Substitutions in a minibinder against a Paenibacillus DinB family protein

The target was a DinB family protein from Paenibacillus.

Target sequence: MASREQLLHDFAALIPFAESLRGLDEAAWTARVAPGKWAVRDIVSHMMLWDKYFLEEAIERIAQGEPLTARHLDYDAFNRDAMTFAATRSQKVILDLAIRFRSDIIRQLTMLGEERASRVYTDADGQPFAIGRYAADFIAHDAHHMAQIQRFLGREADGAIGSDLQQRT

Starting binder sequence: MEVEVRNEEERRRVLKEIAREMVRRGKGLAPVPVFIRESGRRLLAILIRKGDKVLVLVFDERGRFVKHYIFKFR

The two are predicted to dock like this:
């Protein structure tokens, strides 16, 4: 099991990744990463809006000593909203928000302290919410999407690309 | 830890020196908070080392994100 320090360290990786996307021209930013898949801007907005949701409905609530308002969502509706967001905002705005929301989560988790970070909370559906599991799940989800985008941009090592043709889950 | 700086340029230099020391020591994965006094206002920086790189996240006294830095050493 990863320590709290290791999870926070790994959770921060989205920030330099988002920064690395600022130089993409509009063609790359708006291009689908593969036939039938989302565009780069859609994927980034999807990750950013999940951060916004958990920041506001879980992490800020925990930091303030308030009941969590996070609950099970209709993922299809959430993803459609992310695509609409991506189509109606600039690349700079989307990347700024992705960095801002992830940074805000990291700050609040860092300042929360170990004891409060290790508790198991109850979400609005009555289900357990644990910061460690949340962070680990998002690290894995981030890794999947970052790999999708990096593969599309050709940023994987050339020798490694020839031996790894599978999509990540 | 608390530091005092006069402006953003000095803030960046001081944070970079703290980051350099984090890399030199090579210990711990825990994010490091640094409280900053800058021309009568208060900021918080959180420093996160990954190998020879340090990500720095800066917030104002109300917790609002200000900016970040990425320092790479060597």
């Amino acid at each position: 099991m990863a320590s709290r320090e290791q999870l926070l360290h790994d959770f921060a990786a989205l920030i330099p990744f988002a920064e690395s996307l600022r130089g993409l021209d509009e063609a790359a930013w708006t291009a689908r990463v593969a036939p039938g898949k989302w565009a780069v801007r859609d994927i980034v907005s999807h990750m950013m809006l999940w951060d916004k949701y958990f920041l506001e409905e879980a992490i800020e609530r925990i930091a303030q000593g308030e009941p969590l308002t996070a609950r099970h969502l209709d993922y299809d509706a959430f993803n459609r909203d992310a695509m609409t967001f991506a189509a109606t905002r600039s690349q700079k705005v989307i990347l700024d928000l992705a960095i801002r929301f992830r940074s805000d989560i990291i700050r609040q988790l860092t300042m929360l302290g170990e004891e409060r970070a290790s508790r198991v909370y109850t979400d609005a559906d009555g289900q357990p919410f644990a910061i460690g599991r949340y962070a680990a799940d998002f690290i894995a989800h981030d890794a999947h999407h970052m790999a999708q985008i990096q593969r599309f941009l050709g940023r994987e090592a050339d020798g490694a690309i020839g031996s790894d043709l599978q999509q990540r889950t | 830890m608390e530091v005092e700086v006069r402006n953003e340029e000095e803030r960046r230099r001081v944070l970079k020196e703290i980051a350099r020391e984090m890399v030199r020591r090579g210990k711990g994965l825990a994010p490091v908070p640094v409280f900053i006094r800058e021309s009568g206002r208060r900021l918080l920086a959180i420093l996160i080392r990954k190998g020879d790189k340090v990500l720095v996240l800066v917030f104002d006294e109300r917790g609002r994100f200000v900016k970040h830095y990425i320092f790479k050493f060597r």

All structures and effects on binding described here were computed by a prediction model, and none was measured.

Trial 1 introduced P33R and I46D into the starting binder, which served as the first reference. Predicted affinity decreased sharply. In the reference, P33 on the binder's second strand had only grazed target M111, while I46 on the third strand lay against target R107 and T110. The variant could not be placed reliably. Burying an aspartate in place of isoleucine may have been costly even beside an arginine, but the two substitutions were not tested separately.

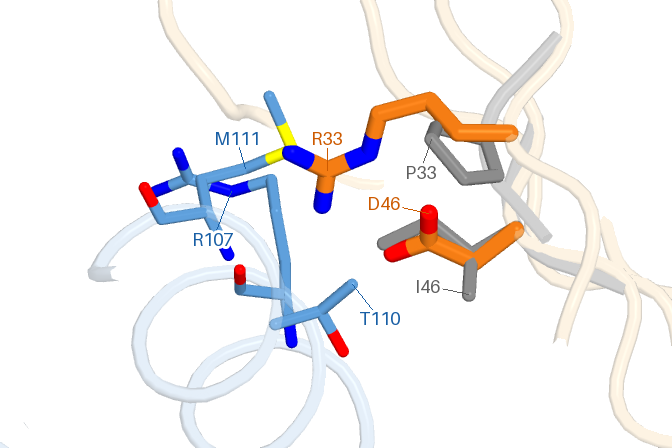
I46D and P33R, laid onto the earlier design's pose near target R107, T110 and M111, with old side chains gray, new ones orange and target residues blue. The close-ups each come from a single predicted structure, whose polar contacts are dashed; the discussion ignores those that don't recur across predictions.

Trial 2 tested A30E on the second strand and gave a much poorer predicted binder. The alanine had rested on target E5. The glutamate formed a salt bridge with target R4 but also came close to target E114, and binder L57 lost contact with target S103. Charge repulsion and disturbed packing may have outweighed the new ion pair.

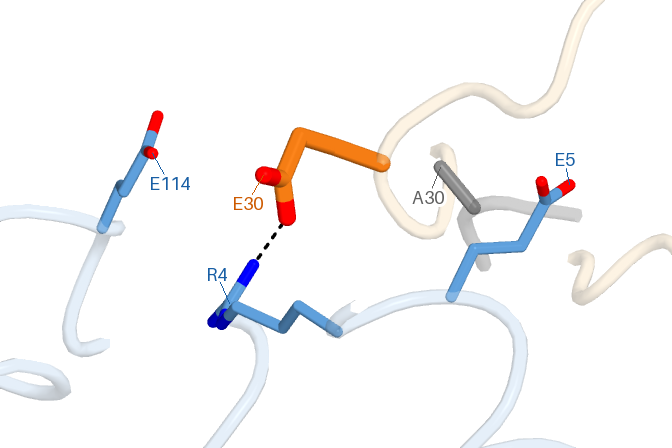
A30E with target R4, E5 and E114.

Trial 3 combined A30G, P31F and F59M, and the model judged binding far less likely. Binder A30 and P31 had touched target E5 and L8, and F59, on the fourth strand, had covered target S103 and R107. No dependable complex emerged. Glycine can loosen a strand and methionine lacks a flat ring, so there were several possible causes.

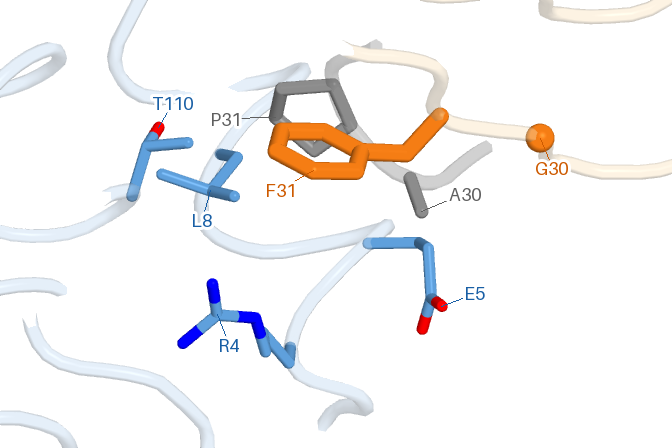
P31F and A30G with target R4, E5, L8 and T110.

In trial 4, I48Y and G63D were predicted to diminish binding. On the third strand, I48 had contacted target H9; the tyrosine also reached L8 and I106 and hydrogen-bonded to T110. In a binder loop, D63 formed a salt bridge with target R107 in place of the glycine's backbone hydrogen bond. Binder L29 and A30 left target E5, however, and L44 left R107. The attractive new interactions seemed to come at the expense of the surrounding fit.

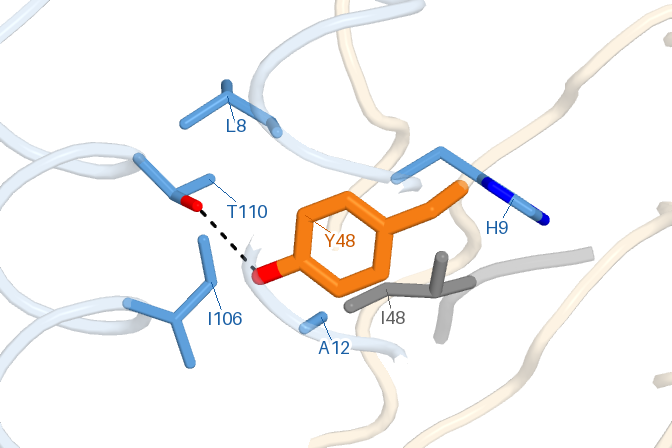
I48Y with target L8, H9, A12, I106 and T110.

Trial 5 brought together P31M, L44K and H68F, and predicted affinity increased. Whereas P31 had contacted target L8, the longer, flexible methionine lay on T110 and M111. On the third strand, L44 had leaned on target R107 and M111, but the lysine only brushed M111. On the fifth strand, F68 lay over target I15, P16 and E19, giving up the histidine's hydrogen bond to E19 and its contact with I99. Binder I48 also gained target L8. Better nonpolar packing was a plausible explanation, though this trial could not apportion credit. The variant became the reference, with all three substitutions.

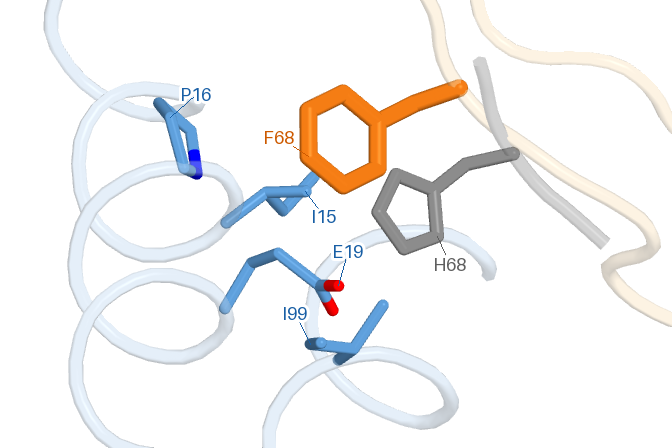
H68F with target I15, P16, E19 and I99.

Trial 6, with I48A, G63Q and I70N, was markedly inferior by the score. Binder I48 had covered target L8 and H9, G63 had hydrogen-bonded to target R107, and I70 on the fifth strand had rested on target P16. The model found no convincing arrangement for the variant. Shrinking one isoleucine and making the other polar probably removed useful hydrophobic surface.

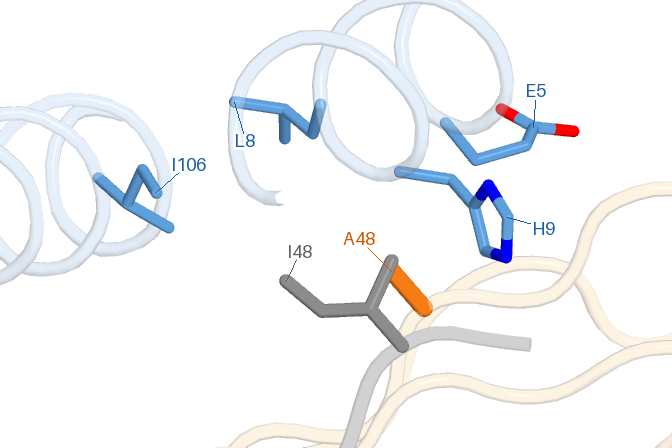
I48A with target E5, L8, H9 and I106.

Trial 7 made the single substitution I48L, which was predicted to diminish binding greatly. Where isoleucine had fitted against target L8 and H9, leucine only skimmed L8, H9, A12 and I106, and binder L29 lost target T110. The two side chains are isomers, so shape was the likely cause. Isoleucine branches next to the backbone, which also suits a strand.

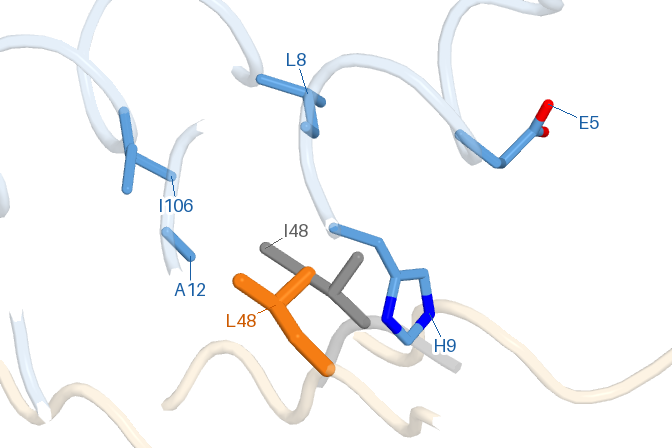
I48L with target E5, L8, H9, A12 and I106.

Trial 8 paired G63A with F68Y and left predicted affinity essentially unchanged. Binder A63 touched target R107 without the glycine's backbone hydrogen bond, and Y68 covered the same target residues as the phenylalanine: I15, P16 and E19. Either both substitutions were tolerated or their effects cancelled. Neither was carried forward.

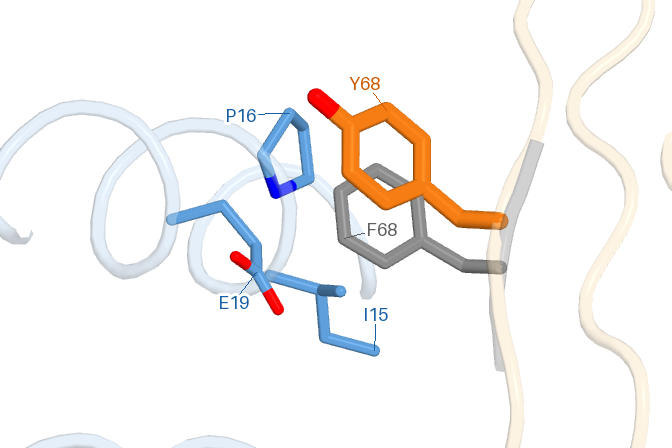
F68Y with target I15, P16 and E19.

With L29R and I70W in trial 9, the binder was much less likely to bind, by the model. Its L29, on the second strand, had contacted target E5 and T110, and I70 had contacted target P16. The variant's position was too uncertain to interpret. A charge at one site or a bulky ring at the other could have disrupted the packing.

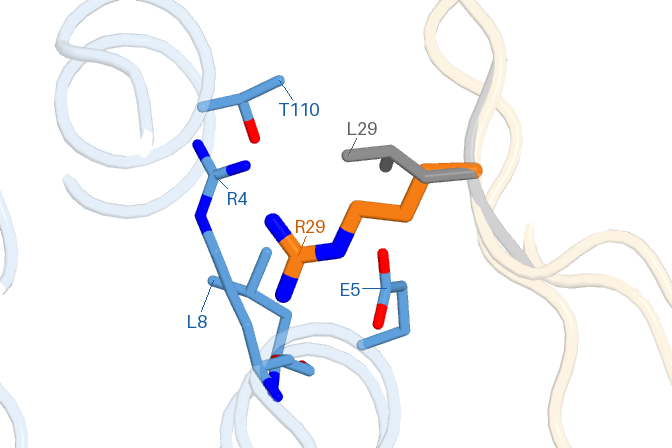
L29R, laid onto the earlier design's pose, with target R4, E5, L8 and T110.

Trial 10 tested F59M alone, and predicted affinity fell steeply. Methionine kept the contact with target R107 but lost S103. Nearby, binder G63 lost its hydrogen bond to R107 and F65 lost S103, while F68 lost target I15. The rigid ring appeared to support the neighboring loop as well as cover the target helix. This substitution may also have contributed to the result of trial 3.

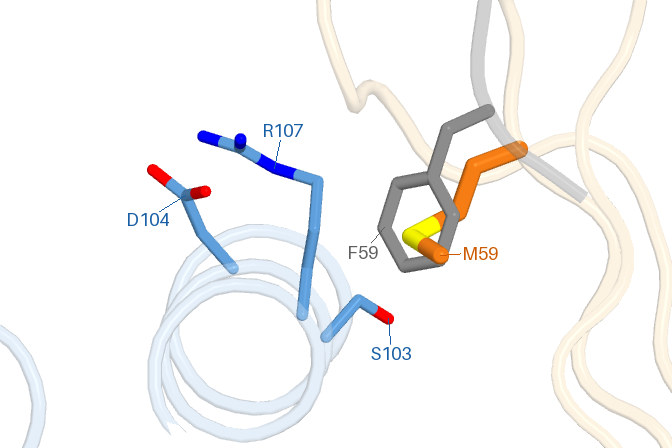
F59M with target S103, D104 and R107.

Trial 11 combined R49Q, F59Y and G63A to give a poorer predicted binder. On the third strand, Q49 made only glancing contact with target H9, as the arginine had. Binder Y59 kept the ring's contacts with target S103 and R107 and added a hydrogen bond to the S103 backbone. However, A63 lacked the glycine's hydrogen bond to R107, binder I46 lost R107, and L29 lost target T110. The added hydroxyl may have shifted the fit, but its effect was not isolated.

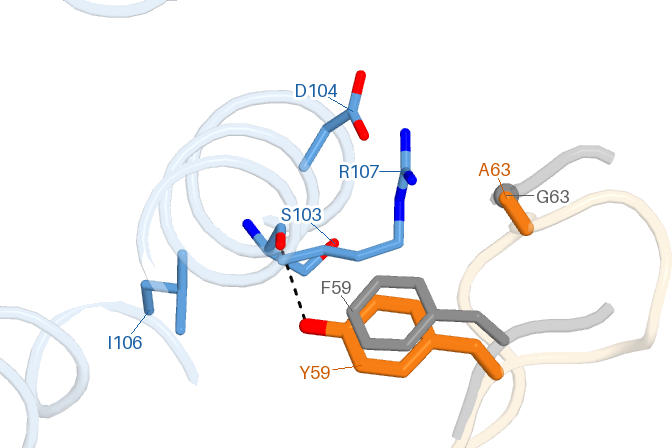
F59Y and G63A with target S103, D104, I106 and R107.

In trial 12, F59E alone was far inferior by the score. The ring that had covered target S103 and R107 was gone, and no reliable binding position was found. Although glutamate can pair with arginine, this site seemed to need a broad nonpolar surface, and the nearby target D104 may have repelled the acid.

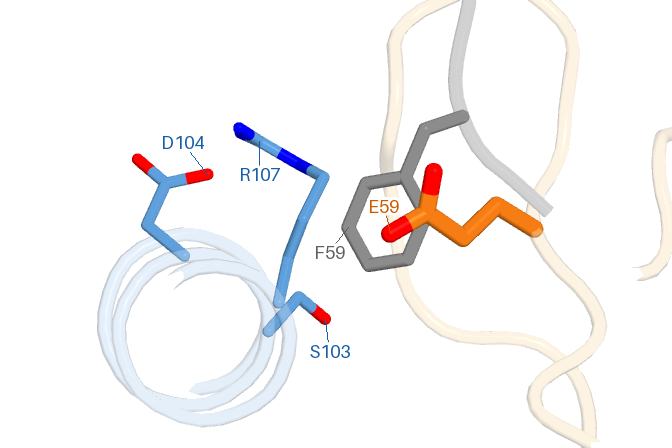
F59E with target S103, D104 and R107.

Trial 13 introduced G28D, M31A and R49Q, which were predicted to diminish binding severely. Binder G28, in a loop, and R49 had been marginal contacts of target E5 and H9, respectively, whereas M31 had lain on T110 and M111. The model could not settle on a complex. Lost methionine packing and an acid placed near target E5 were both plausible causes.

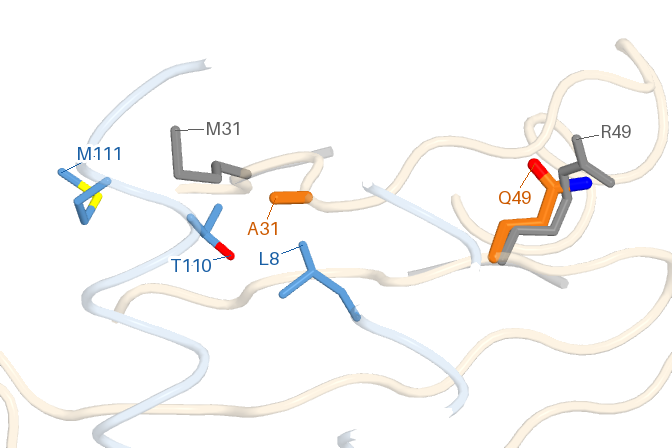
M31A and R49Q, laid onto the earlier design's pose, with target L8, T110 and M111.

Trial 14 made R49S, K53H and F65L, and binding became much less likely in the model. Binder R49 and fourth-strand K53 had scarcely reached target H9, while the loop residue F65 had covered target I99 and S103. The variant had no trustworthy placement. Losing the ring was a reasonable suspect, although two positive charges were removed with it.

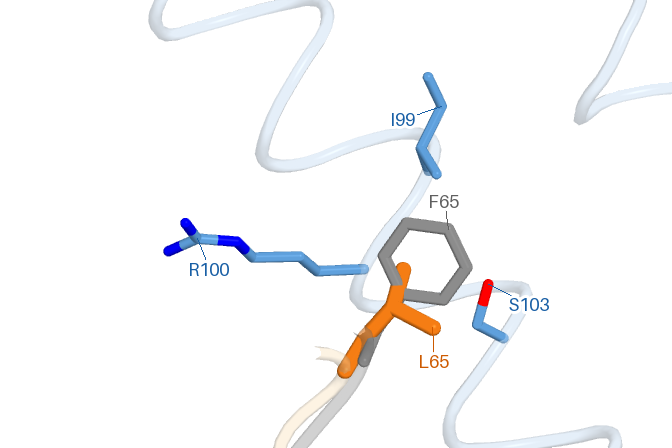
F65L with target I99, R100 and S103.

Trial 15 tested F68H, restoring the starting residue, and was predicted to boost binding. The histidine contacted target P16 and E19, and I15 passed from binder residue 68 to F65. Binder I48 gained target E5, and K50 gained D10. A smaller, polar ring may have better suited the edge beside E19, although no hydrogen bond to it was seen here. The result suggested that the gain in trial 5 had come from P31M, L44K or both. This variant became the reference.

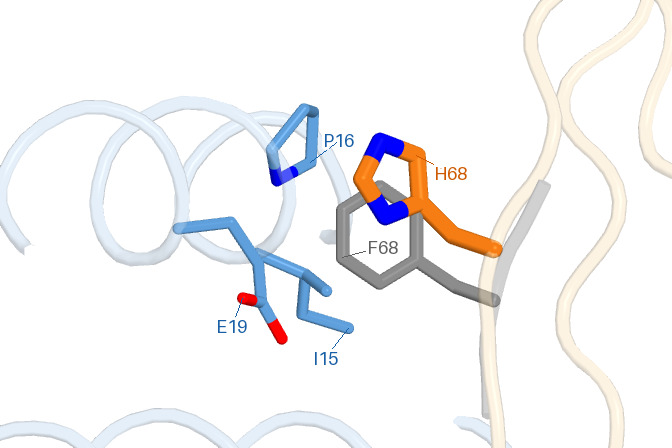
F68H with target I15, P16 and E19.

In trial 16, I48S and G63R caused a large decrease in predicted affinity. Binder I48 had spanned target E5, L8 and H9, and G63 had hydrogen-bonded to target R107. The complex was too uncertain for new contacts to be assigned. Serine could hardly fill the isoleucine's space, and the new arginine may have been repelled by R107.

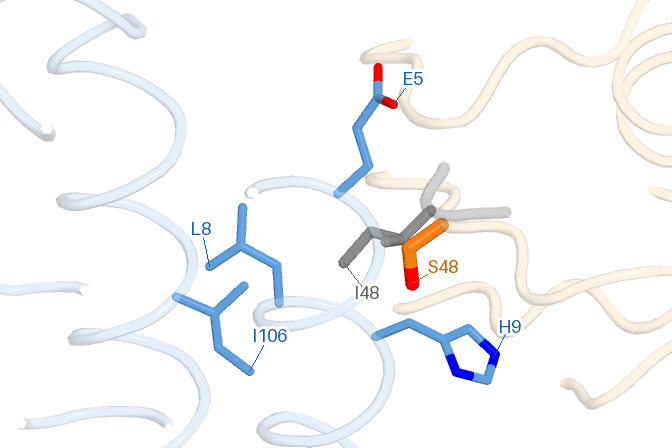
I48S with target E5, L8, H9 and I106.

Trial 17 paired F65Y with I70V and gave a better predicted binder. Binder Y65 kept target I99 and S103 but no longer touched I15, and the smaller V70 still rested on target P16. Binder L57 regained target S103, while L29 lost L8 and H68 lost P16. Both substitutions preserved the character of their side chains, and the contacts did not clearly explain the gain. Both were carried forward.

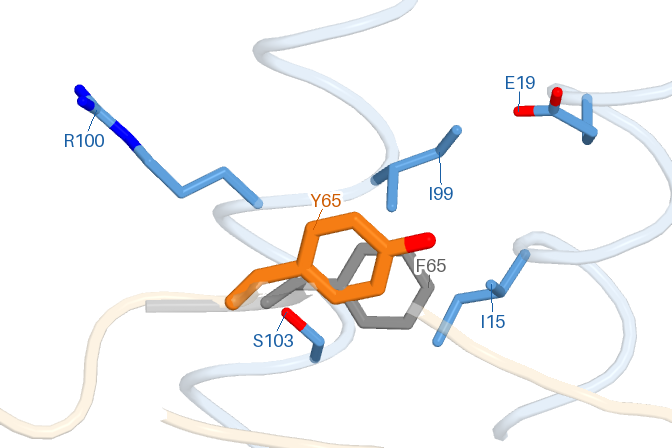
F65Y with target I15, E19, I99, R100 and S103.

The trial 17 variant was the best overall, differing from the start by P31M, L44K, F65Y and I70V. It was a far better predicted binder than the starting design, with a confidently modelled interface.

Final binder sequence: MEVEVRNEEERRRVLKEIAREMVRRGKGLAMVPVFIRESGRRLKAILIRKGDKVLVLVFDERGRYVKHYVFKFR

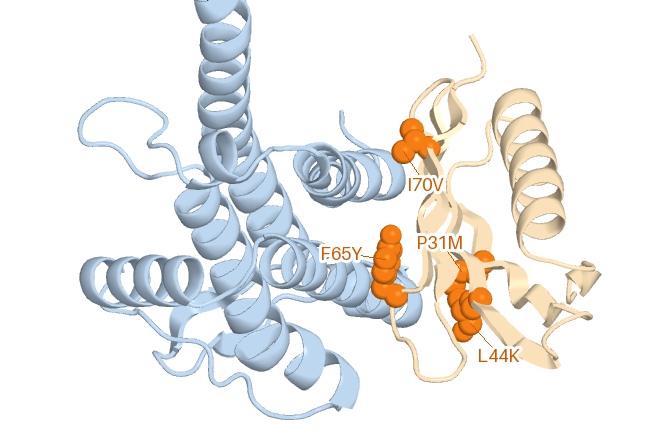
The whole final complex, with the target pale blue, the binder pale orange and the side chains that differ from the start as orange spheres.

Overall, the predictions favored a closely fitted, mostly nonpolar binder sheet against the target's helices. The clearest preferences, from single substitutions, were for isoleucine at binder position 48 against target L8 and H9, phenylalanine at 59 against S103 and R107, and histidine over phenylalanine at 68 beside E19. The best design also placed L29, M31 and I46 around target T110, L55 and L57 along A12, I15 and I106, an aromatic ring at 65 over I99, and a small branched residue at 70 on P16. Its polar anchors were the G63 backbone hydrogen bond to target R107 and a salt bridge from binder K50 to target D10.

The predictions disfavored acids at binder positions 30 and 59, even with target arginines nearby, and losing the shape of I48 or the ring of F59. Variants that made the nonpolar contacts at 29, 46 or 70 charged or polar also fared poorly, though always alongside other substitutions. A new salt bridge or hydrogen bond was not enough to raise predicted affinity when the packing around it was disturbed.